# Fitting a minibinder to a GST N-terminal domain-containing protein

A tryptophan, with a tyrosine one helical turn away, marked the binding site on this target, a GST N-terminal domain-containing protein from Sar. Every structure and binding effect described here was inferred by computation rather than observed.

Target sequence, possibly one domain of the protein: MARLFGSQQTRSPLVNWYCYEADIPLVMKDPQPSPHPFGQVPHMSDDGGVEIFESGAILLYLMDKYGGMNTPEERAKYTKWVVFANATLEEVCFGHKMSGAQIAAPGRTMDKLEVILSKSEYLVDNTFSVADVAVASYLNYVPVFFGAQNLGFV

Starting minibinder: MPNAALRILLRILHRSPRPEVRDIADELERVFDEIPEAGDGDDRARAEREFQVENRRFWERLMEEAAYR

Structure prediction before any mutation:
């Protein structure tokens, strides 16, 4: 059974959200000590010797195990959005945290994302998926850590 | 300028197949609609704190639900 080492004020809740959406069984473990090679969370341990970290990698693992994706073409529809959230939205949403950089500087990313979702109900095909969870969770972290004014209140 | 990131977040939350997530999205939207655009410092600060509280409850609820399934 999958065991998630995590806590509320980390990237762990996005894994909890996806598990809730997908009815994936999950056991919570204390965030420390973490099996993560750098002592961080989230980290997932699963049967068959699976040890995996990075919130996006965990989501992709769960999508592959439980999501019914059987081909690289199917997985690619979702993988791009999960990696986009972890890499691009991380910078857009948290760039202010380390340098005081303005969220508005990457405002084109938000504008383009809004256009995409004005033309499509979901990020992938006709279903709420790991892609939607990944993107929305990163947009959600700014009010958790910095307050709502940092989500593009410019 | 509109709060594009919050609009995107709320749009995605409203599309969840889980009624509990959609209920949370309704609460967050109500608080979001009360946030003044500019120039009303105390009311804006209060509304932002309320949004942050509701948002935190959302994440706490999700972790609890997943932990007990």
């Amino acid at each position: 059974m999958a065991r998630l080492f995590g806590s509320q004020q980390t990237r762990s809740p996005l894994v909890n959200w996806y598990c809730y959406e997908a009815d994936i069984p999950l056991v919570m473990k204390d965030p420390q000590p973490s099996p993560h090679p750098f002592g961080q969370v989230p980290h997932m341990s699963d049967d068959g010797g699976v040890e995996i970290f990075e919130s996006g990698a965990i989501l992709l693992y769960l999508m592959d195990k439980y999501g019914g994706m059987n081909t690289p073409e199917e997985r690619a529809k979702y993988t791009k959005w999960v990696v986009f959230a972890n890499a691009t939205l991380e910078e857009v949403c948290f760039g202010h945290k380390m340098s005081g950089a303005q969220i508005a500087a990457p405002g084109r990313t938000m504008d383009k994302l809004e256009v995409i979702l004005s033309k499509s109900e979901y990020l992938v095909d006709n279903t709420f998926s790991v892609a939607d969870v990944a993107v929305a969770s990163y947009l959600n972290y700014v009010p958790v850590f910095f307050g709502a004014q940092n989500l593009g209140f410019v | 300028m509109p709060n594009a990131a919050l609009r995107i977040l709320l749009r995605i939350l409203h599309r969840s197949p889980r009624p509990e997530v959609r209920d949370i999205a309704d609460e967050l939207e109500r608080v979001f609609d009360e946030i003044p655009e500019a120039g009303d410092g105390d009311d804006r600060a209060r509304a932002e704190r309320e949004f942050q509280v509701e948002n935190r409850r959302f994440w706490e609820r999700l972790m609890e639900e997943a932990a007990y399934r």

The binder had 69 residues in three helices. Its first helix lay along the target's M110, L117 and A136, the following loop passed the target's E21 and F128, and its third helix ran from the target's P143 to that aromatic pair, W17 and Y20. Each round mutated the working design, meaning the best one so far.

## The first helix and its surroundings

Carrying R15->S + I35->Y + E60->Q, the binder was predicted to be about unchanged in binding relative to the starting design. Binder R15, on the first helix, had hydrogen-bonded to the backbone of target E121, whereas serine only rested against target Y122. Loop residue 35 lost its contact with target F153, and Q60 only grazed target Q8. New backbone hydrogen bonds from binder N3 and R11 may have compensated. The mutations were not kept.

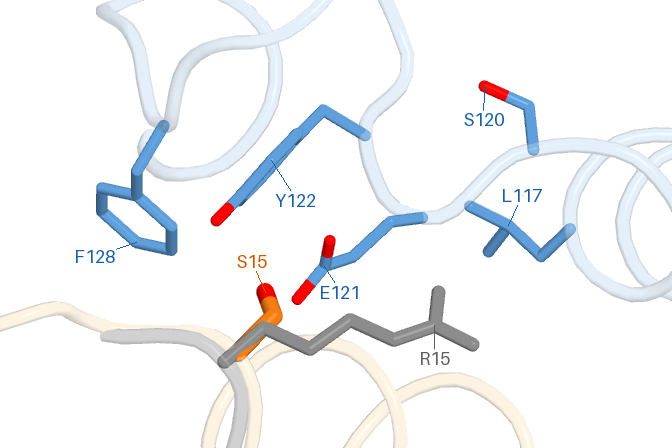
R15->S near target E121 and Y122, with the old side chain gray, the new one orange and target residues blue. Only one of the repeated predictions is pictured each time, with dashes for its possible hydrogen bonds; the discussion ignores those that don't recur across predictions.

Against the working design, I8->L + P17->E + V21->A + E48->D was predicted to leave a far poorer binder. Binder I8 had sat against target M110, E114 and L139, while P17 met target F128, V21 met target Y20, and E48 lay by target F153. The variant could not be placed reliably on the target, so its contacts offered no explanation, and the set was dropped.

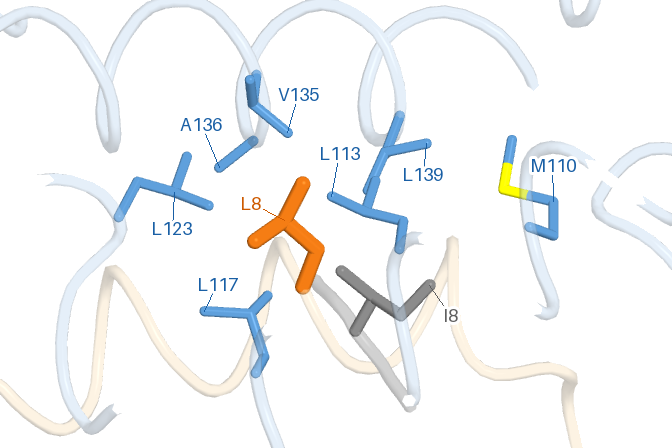
I8->L among target M110, L113, L117 and L139, with the variant laid onto the earlier design's pose.

Predicted binding after M1->E + A4->S + I8->Y + Q52->F was weaker. The pose shifted: binder Y8 left the M110 patch for target L117, D132 and A136, hydrogen-bonding to D132, and binder R7 lost its salt bridge to target E114. Binder S4 leaned on E114, which E1 only brushed, and F52 could not replace glutamine's hydrogen bond to the backbone of target P143. Tyrosine may have been too large for the isoleucine's place. The starting design stood.

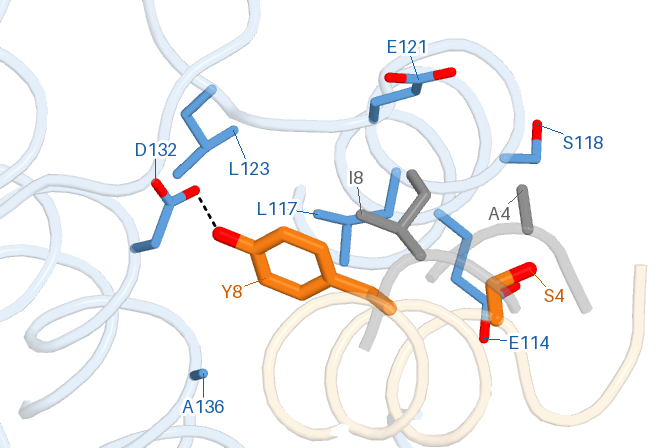
I8->Y and A4->S near target E114, L117, D132 and A136, with the old binder laid onto the new pose.

## The third helix and the contacts beside it

With Q52->S + N55->S + A66->N, predicted binding improved, and this became the working design. On the third helix, S52 kept the hydrogen bond to the backbone of target P143 and added one to that of A148. Binder S55 still bonded to target N140 and now touched P143. Where A66 had merely rested against target N16, asparagine hydrogen-bonded to it and reached target L26. Short polar side chains seemed to suit this face, though no single mutation could be credited.

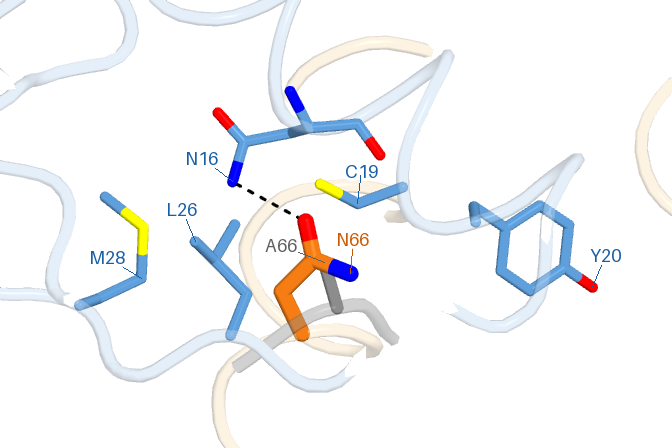
A66->N beside target N16, Y20 and L26.

Against that design, L13->F + S52->L + F58->W + M63->L gave a much poorer predicted binder and was discarded. Binder L52 lay against target P143 and G147 but, lacking a hydroxyl, gave up serine's hydrogen bonds. The enlarged binder residues 13 and 58 still met only target W17, and L63 traded target S7 for Q8. Leaving backbone groups without a polar partner was one plausible cost.

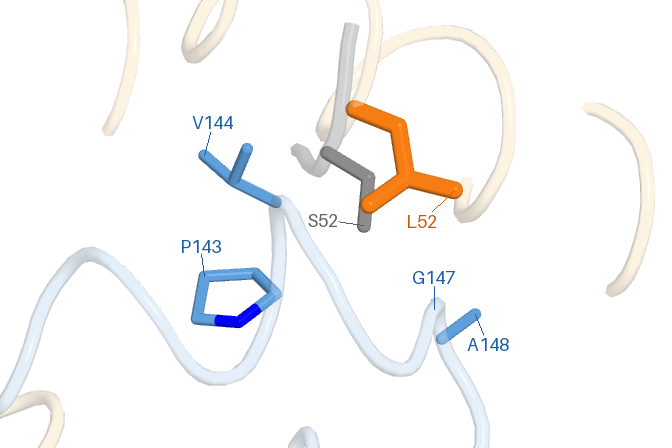
S52->L beside target P143, G147 and A148.

The model made binding weaker after A4->L + L9->A, so neither was kept. Binder L9 had spanned target A136, L139 and N140, and alanine no longer reached A136. The larger L4 found no partner beyond target M110, and the salt bridge from binder R7 to target E114 disappeared. Shortening residue 9 probably left a nonpolar space underfilled.

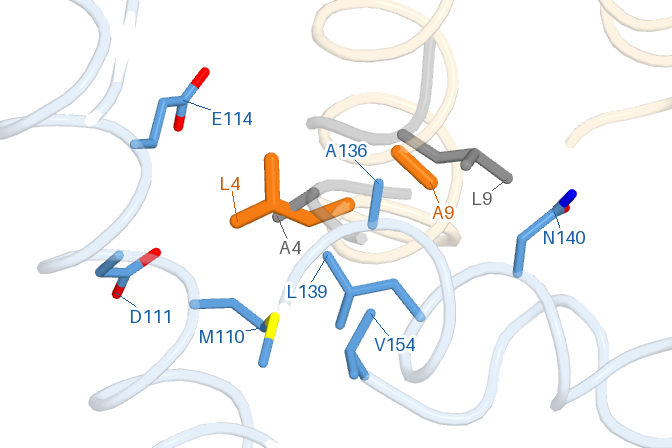
L9->A and A4->L near target M110, A136, L139 and N140.

Carrying R56->I + L62->V, the binder improved in predicted binding and became the working design. Binder I56 gave up hydrogen bonds to target Q8 and V144 but stayed against V144, a natural partner for a nonpolar side chain. Binder V62 kept target W17 and exchanged Y20 for N16. Meanwhile binder M1, P2 and L6 settled against target V142, P106 and P143, respectively, so the gain may have come partly from a reseated N-terminus.

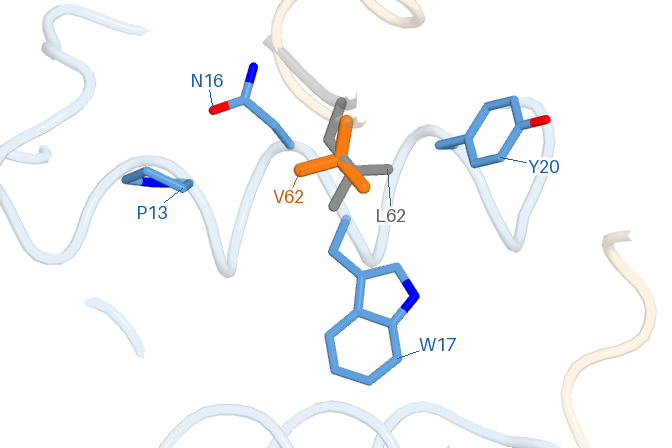
L62->V near target N16, W17 and Y20.

## The loop at E21 and F128

Relative to the working design, A4->L + S16->Y + F51->M was predicted to leave a far poorer binder. Binder S16, in the loop after the first helix, had hydrogen-bonded to target E21 beside F128. Tyrosine lost that bond and lay against target W17 and F128. Binder L4 spread onto target D111 and E114, while M51 barely reached target P143, where phenylalanine had rested. Crowding at the loop was one possible cause, and the set was dropped.

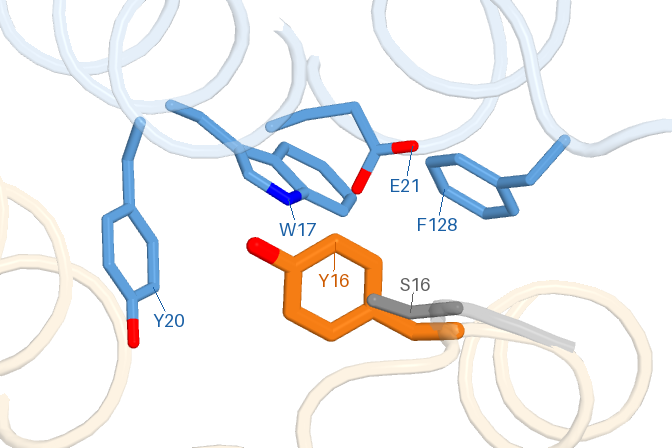
S16->Y among target W17, Y20, E21 and F128.

Computed binding after S16->H + V21->I was also far weaker, and both were rejected. Binder H16 kept the hydrogen bond to target E21, yet binder I21 nearly lost target Y20, and binder R18 no longer lay against E21. With tyrosine and histidine both in sharply weaker variants, lack of room at position 16 seemed a likelier explanation than hydrogen bonding, though neither was tried alone.

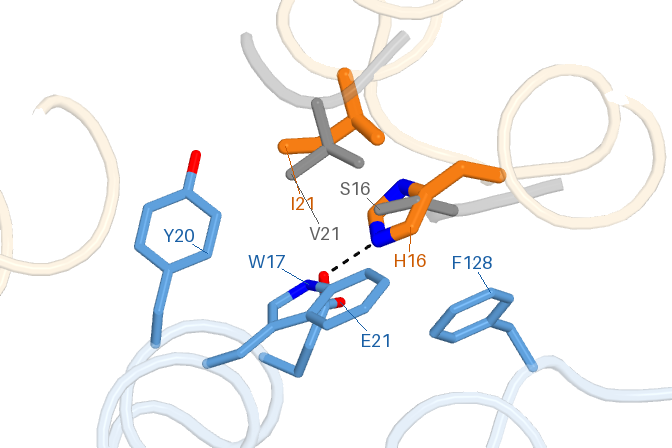
S16->H and V21->I near target Y20, E21 and F128.

## The surface around W17 and Y20

With P2->E + R7->Y + V62->M, the binder was essentially unchanged in predicted binding, and the working design stayed. Binder M62 kept target W17 and swapped N16 for Y20, as leucine had been arranged earlier. Binder Y7 rested against target E114 without arginine's salt bridge, and E2 left target P106. The salt bridge therefore looked dispensable, at least in this combination.

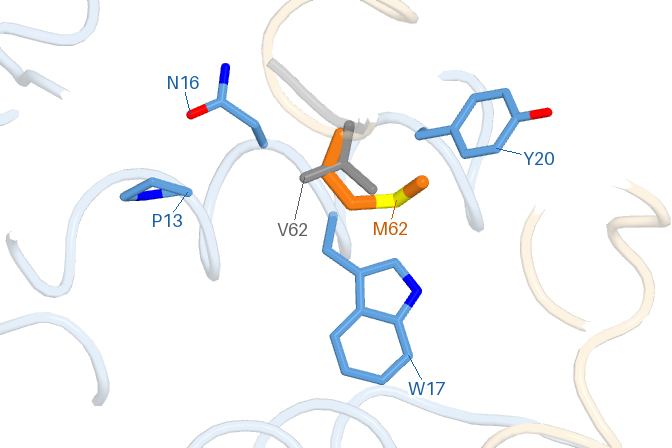
V62->M near target N16, W17 and Y20.

Against the working design, R11->K + W59->F left a binder predicted to be about as good, and was not adopted. Binder F59 retained target P13, S137, N140 and Y141, giving up L14 and W17 but reaching V144. Binder K11 lost arginine's hydrogen bond to the backbone of target L117. The smaller ring apparently filled the pocket adequately.

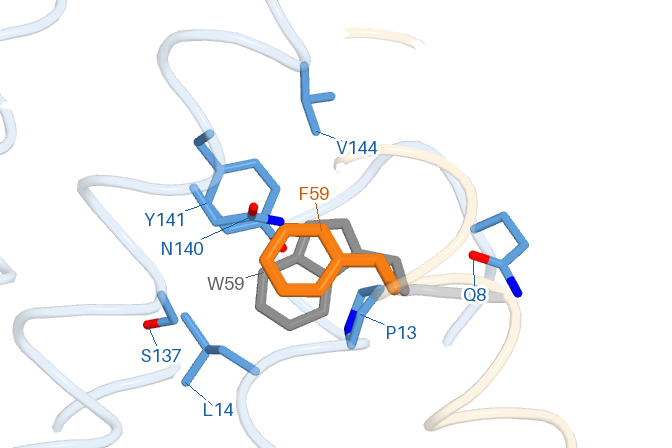
W59->F among target P13, L14, S137, N140, Y141 and V144.

Predicted binding after I12->V + E48->L + S52->N + N66->H was weaker. On the first helix, V12 fell short of target L117. Binder N52 bonded to the backbone of target A148 instead of P143, and L48 moved from target F146 to A148, Q149 and F153. Binder H66 left target N16 and Y20 for C19, L26 and a backbone bond to I24. The new contacts apparently did not repay those lost, and the set was discarded.

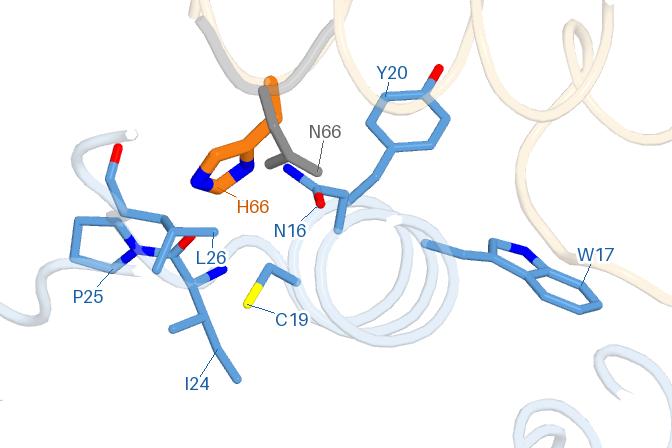
N66->H near target N16, C19, Y20, I24 and L26.

## The binder's N-terminus and the rim at Q8

Carrying P2->N + A4->T + W59->F + M63->E, the binder improved in predicted binding and replaced the working design. Binder M63 had lain across target S7, Q8, P13 and N16, a largely polar rim. Glutamate hydrogen-bonded to Q8 and stayed against N16. Binder F59 filled its pocket as before and added a backbone bond to Q8. Binder T4 touched target E114 as well as M110, while N2 only skimmed target P106. Because W59->F had appeared in a neutral round, the other mutations or their combination more likely brought the gain.

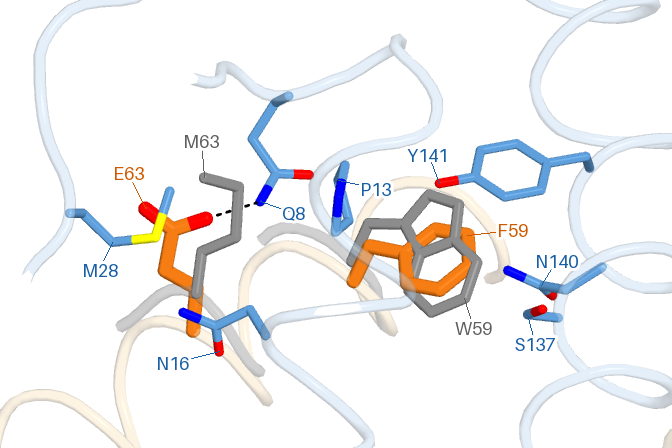
W59->F and M63->E near target Q8, P13, N16 and N140.

Against this design, M1->V + L9->T + E20->M was predicted to leave a poorer binder and was dropped. Binder V1 lost methionine's hold on target V142 and P143. Binder T9 kept only target N140, losing A136 and L139, and M20 touched target Y20 without glutamate's hydrogen bond. As with alanine, a shorter residue 9 seemed unable to cover the nonpolar surface.

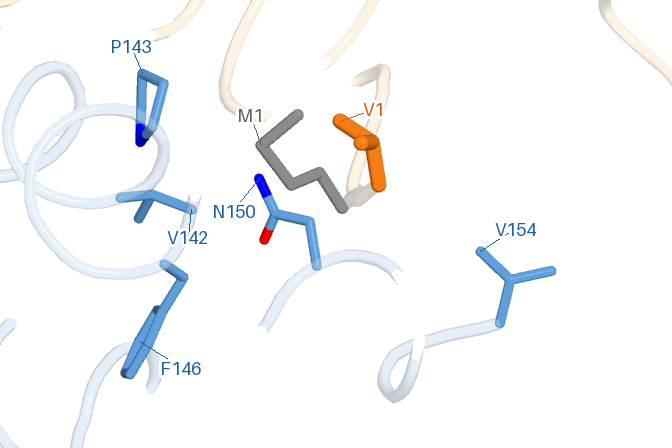
M1->V near target V142, P143 and V154.

## Polar contacts along the edges

Modelled binding after S16->A + R18->S + R49->A was about the same, so the working design stayed. Binder A16 lost the hydrogen bond to target E21 but remained against F128. Binder S18 still touched target Y20 and hydrogen-bonded to E21, perhaps compensating. Position 49 had no lasting target contact in either form.

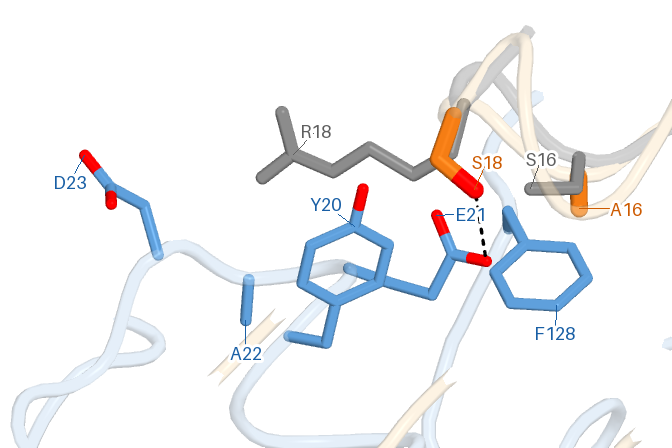
R18->S and S16->A near target Y20, E21 and F128.

With R11->V + E60->N + E63->L, the binder's predicted binding was impaired, and the set was rejected. Binder V11 lost target L117 entirely, while N60 still touched target Q8. Binder L63 spread over target S7, Q8, N16 and M28, but the hydrogen bonds to Q8 from binder residues 63 and 59 vanished. Broader contact seemed a poor substitute for polar pairing here, although the loss at position 11 may have contributed.

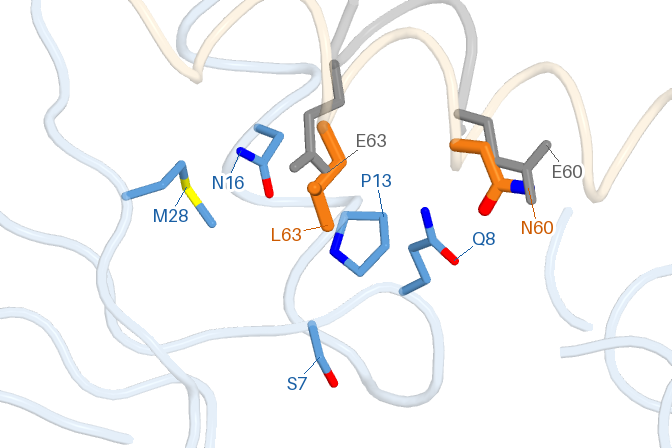
E63->L and E60->N near target S7, Q8, N16 and M28.

Against the working design, S16->A + E65->A left predicted binding about unchanged and was not kept. Binder A16 again stayed by target F128 without bonding to E21, and A65 touched target Y20 as glutamate had. Since serine remained at no other new position to compensate, this suggested that small size mattered more at position 16 than the hydroxyl did.

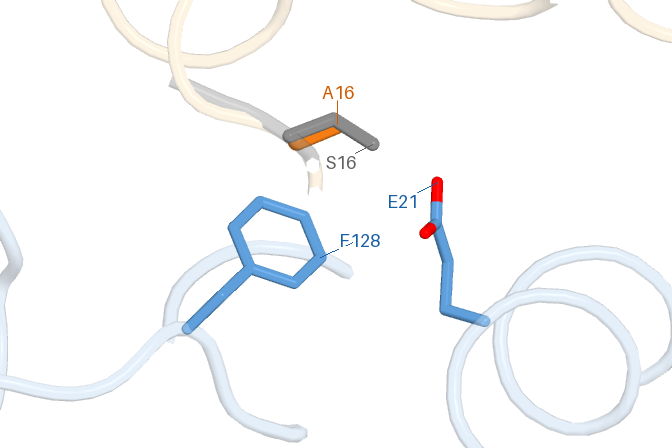
S16->A beside target E21 and F128.

## The groove between M110 and F128

Predicted binding after I8->Y + I12->Y + I56->F was far weaker, and the set was discarded. Binder Y8 bonded to the backbone of target E114 but lost M110, L113 and L139. Binder Y12 exchanged target F128 for L123, and F56 reached beyond target V144 to Q8 and Q9. Binder T4 and A5 both came away from target M110, suggesting that the rings displaced the first helix.

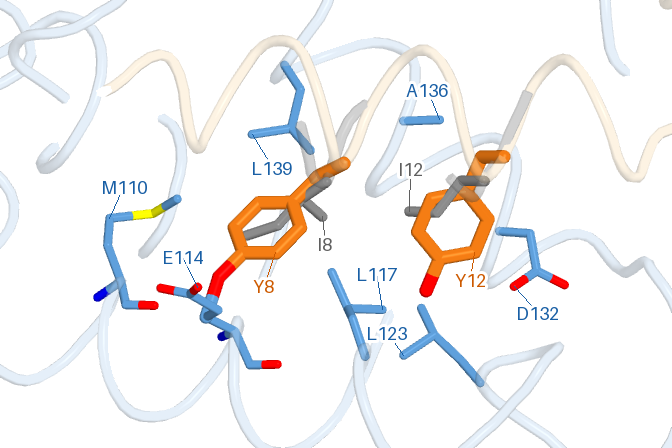
I12->Y and I8->Y among target M110, E114, L117, D132, A136 and L139.

## What the target asked of a binder

The best design carried P2->N + A4->T + Q52->S + N55->S + R56->I + W59->F + L62->V + M63->E + A66->N. It was predicted to bind far better than the start, with a confidently modelled interface.

Final sequence: MNNTALRILLRILHRSPRPEVRDIADELERVFDEIPEAGDGDDRARAEREFSVESIRFFERVEEENAYR

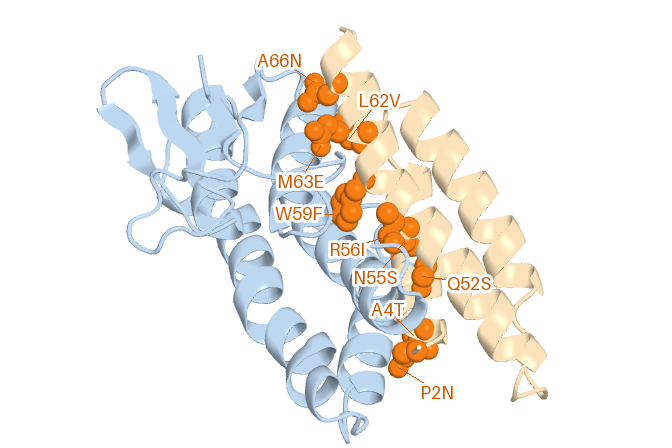
The whole final complex, with the target pale blue, the binder pale orange and side chains that differ from the start as orange spheres.

Most mutations came in groups, so preferences at single positions remained inferences. On the first helix, the predictions favored binder I8, L9 and I12, medium-sized aliphatic residues filling the groove formed by target M110, L117, F128, A136 and L139. In the loop they favored a small residue 16, either serine or alanine, beside target E21 and F128.

On the third helix they favored serines at 52 and 55 bonding to target P143 and N140, isoleucine at 56 against target V144, and an aromatic ring at 59 between target P13 and Y141. Position 62 accepted several nonpolar side chains against target W17, while glutamate at 63 and asparagine at 66 paired with target Q8 and N16.

The predictions argued against tyrosine at binder positions 8 and 12, shortened side chains at 9 and 12, rings at 16, and bulky nonpolar residues in place of the polar ones at 52 and 63.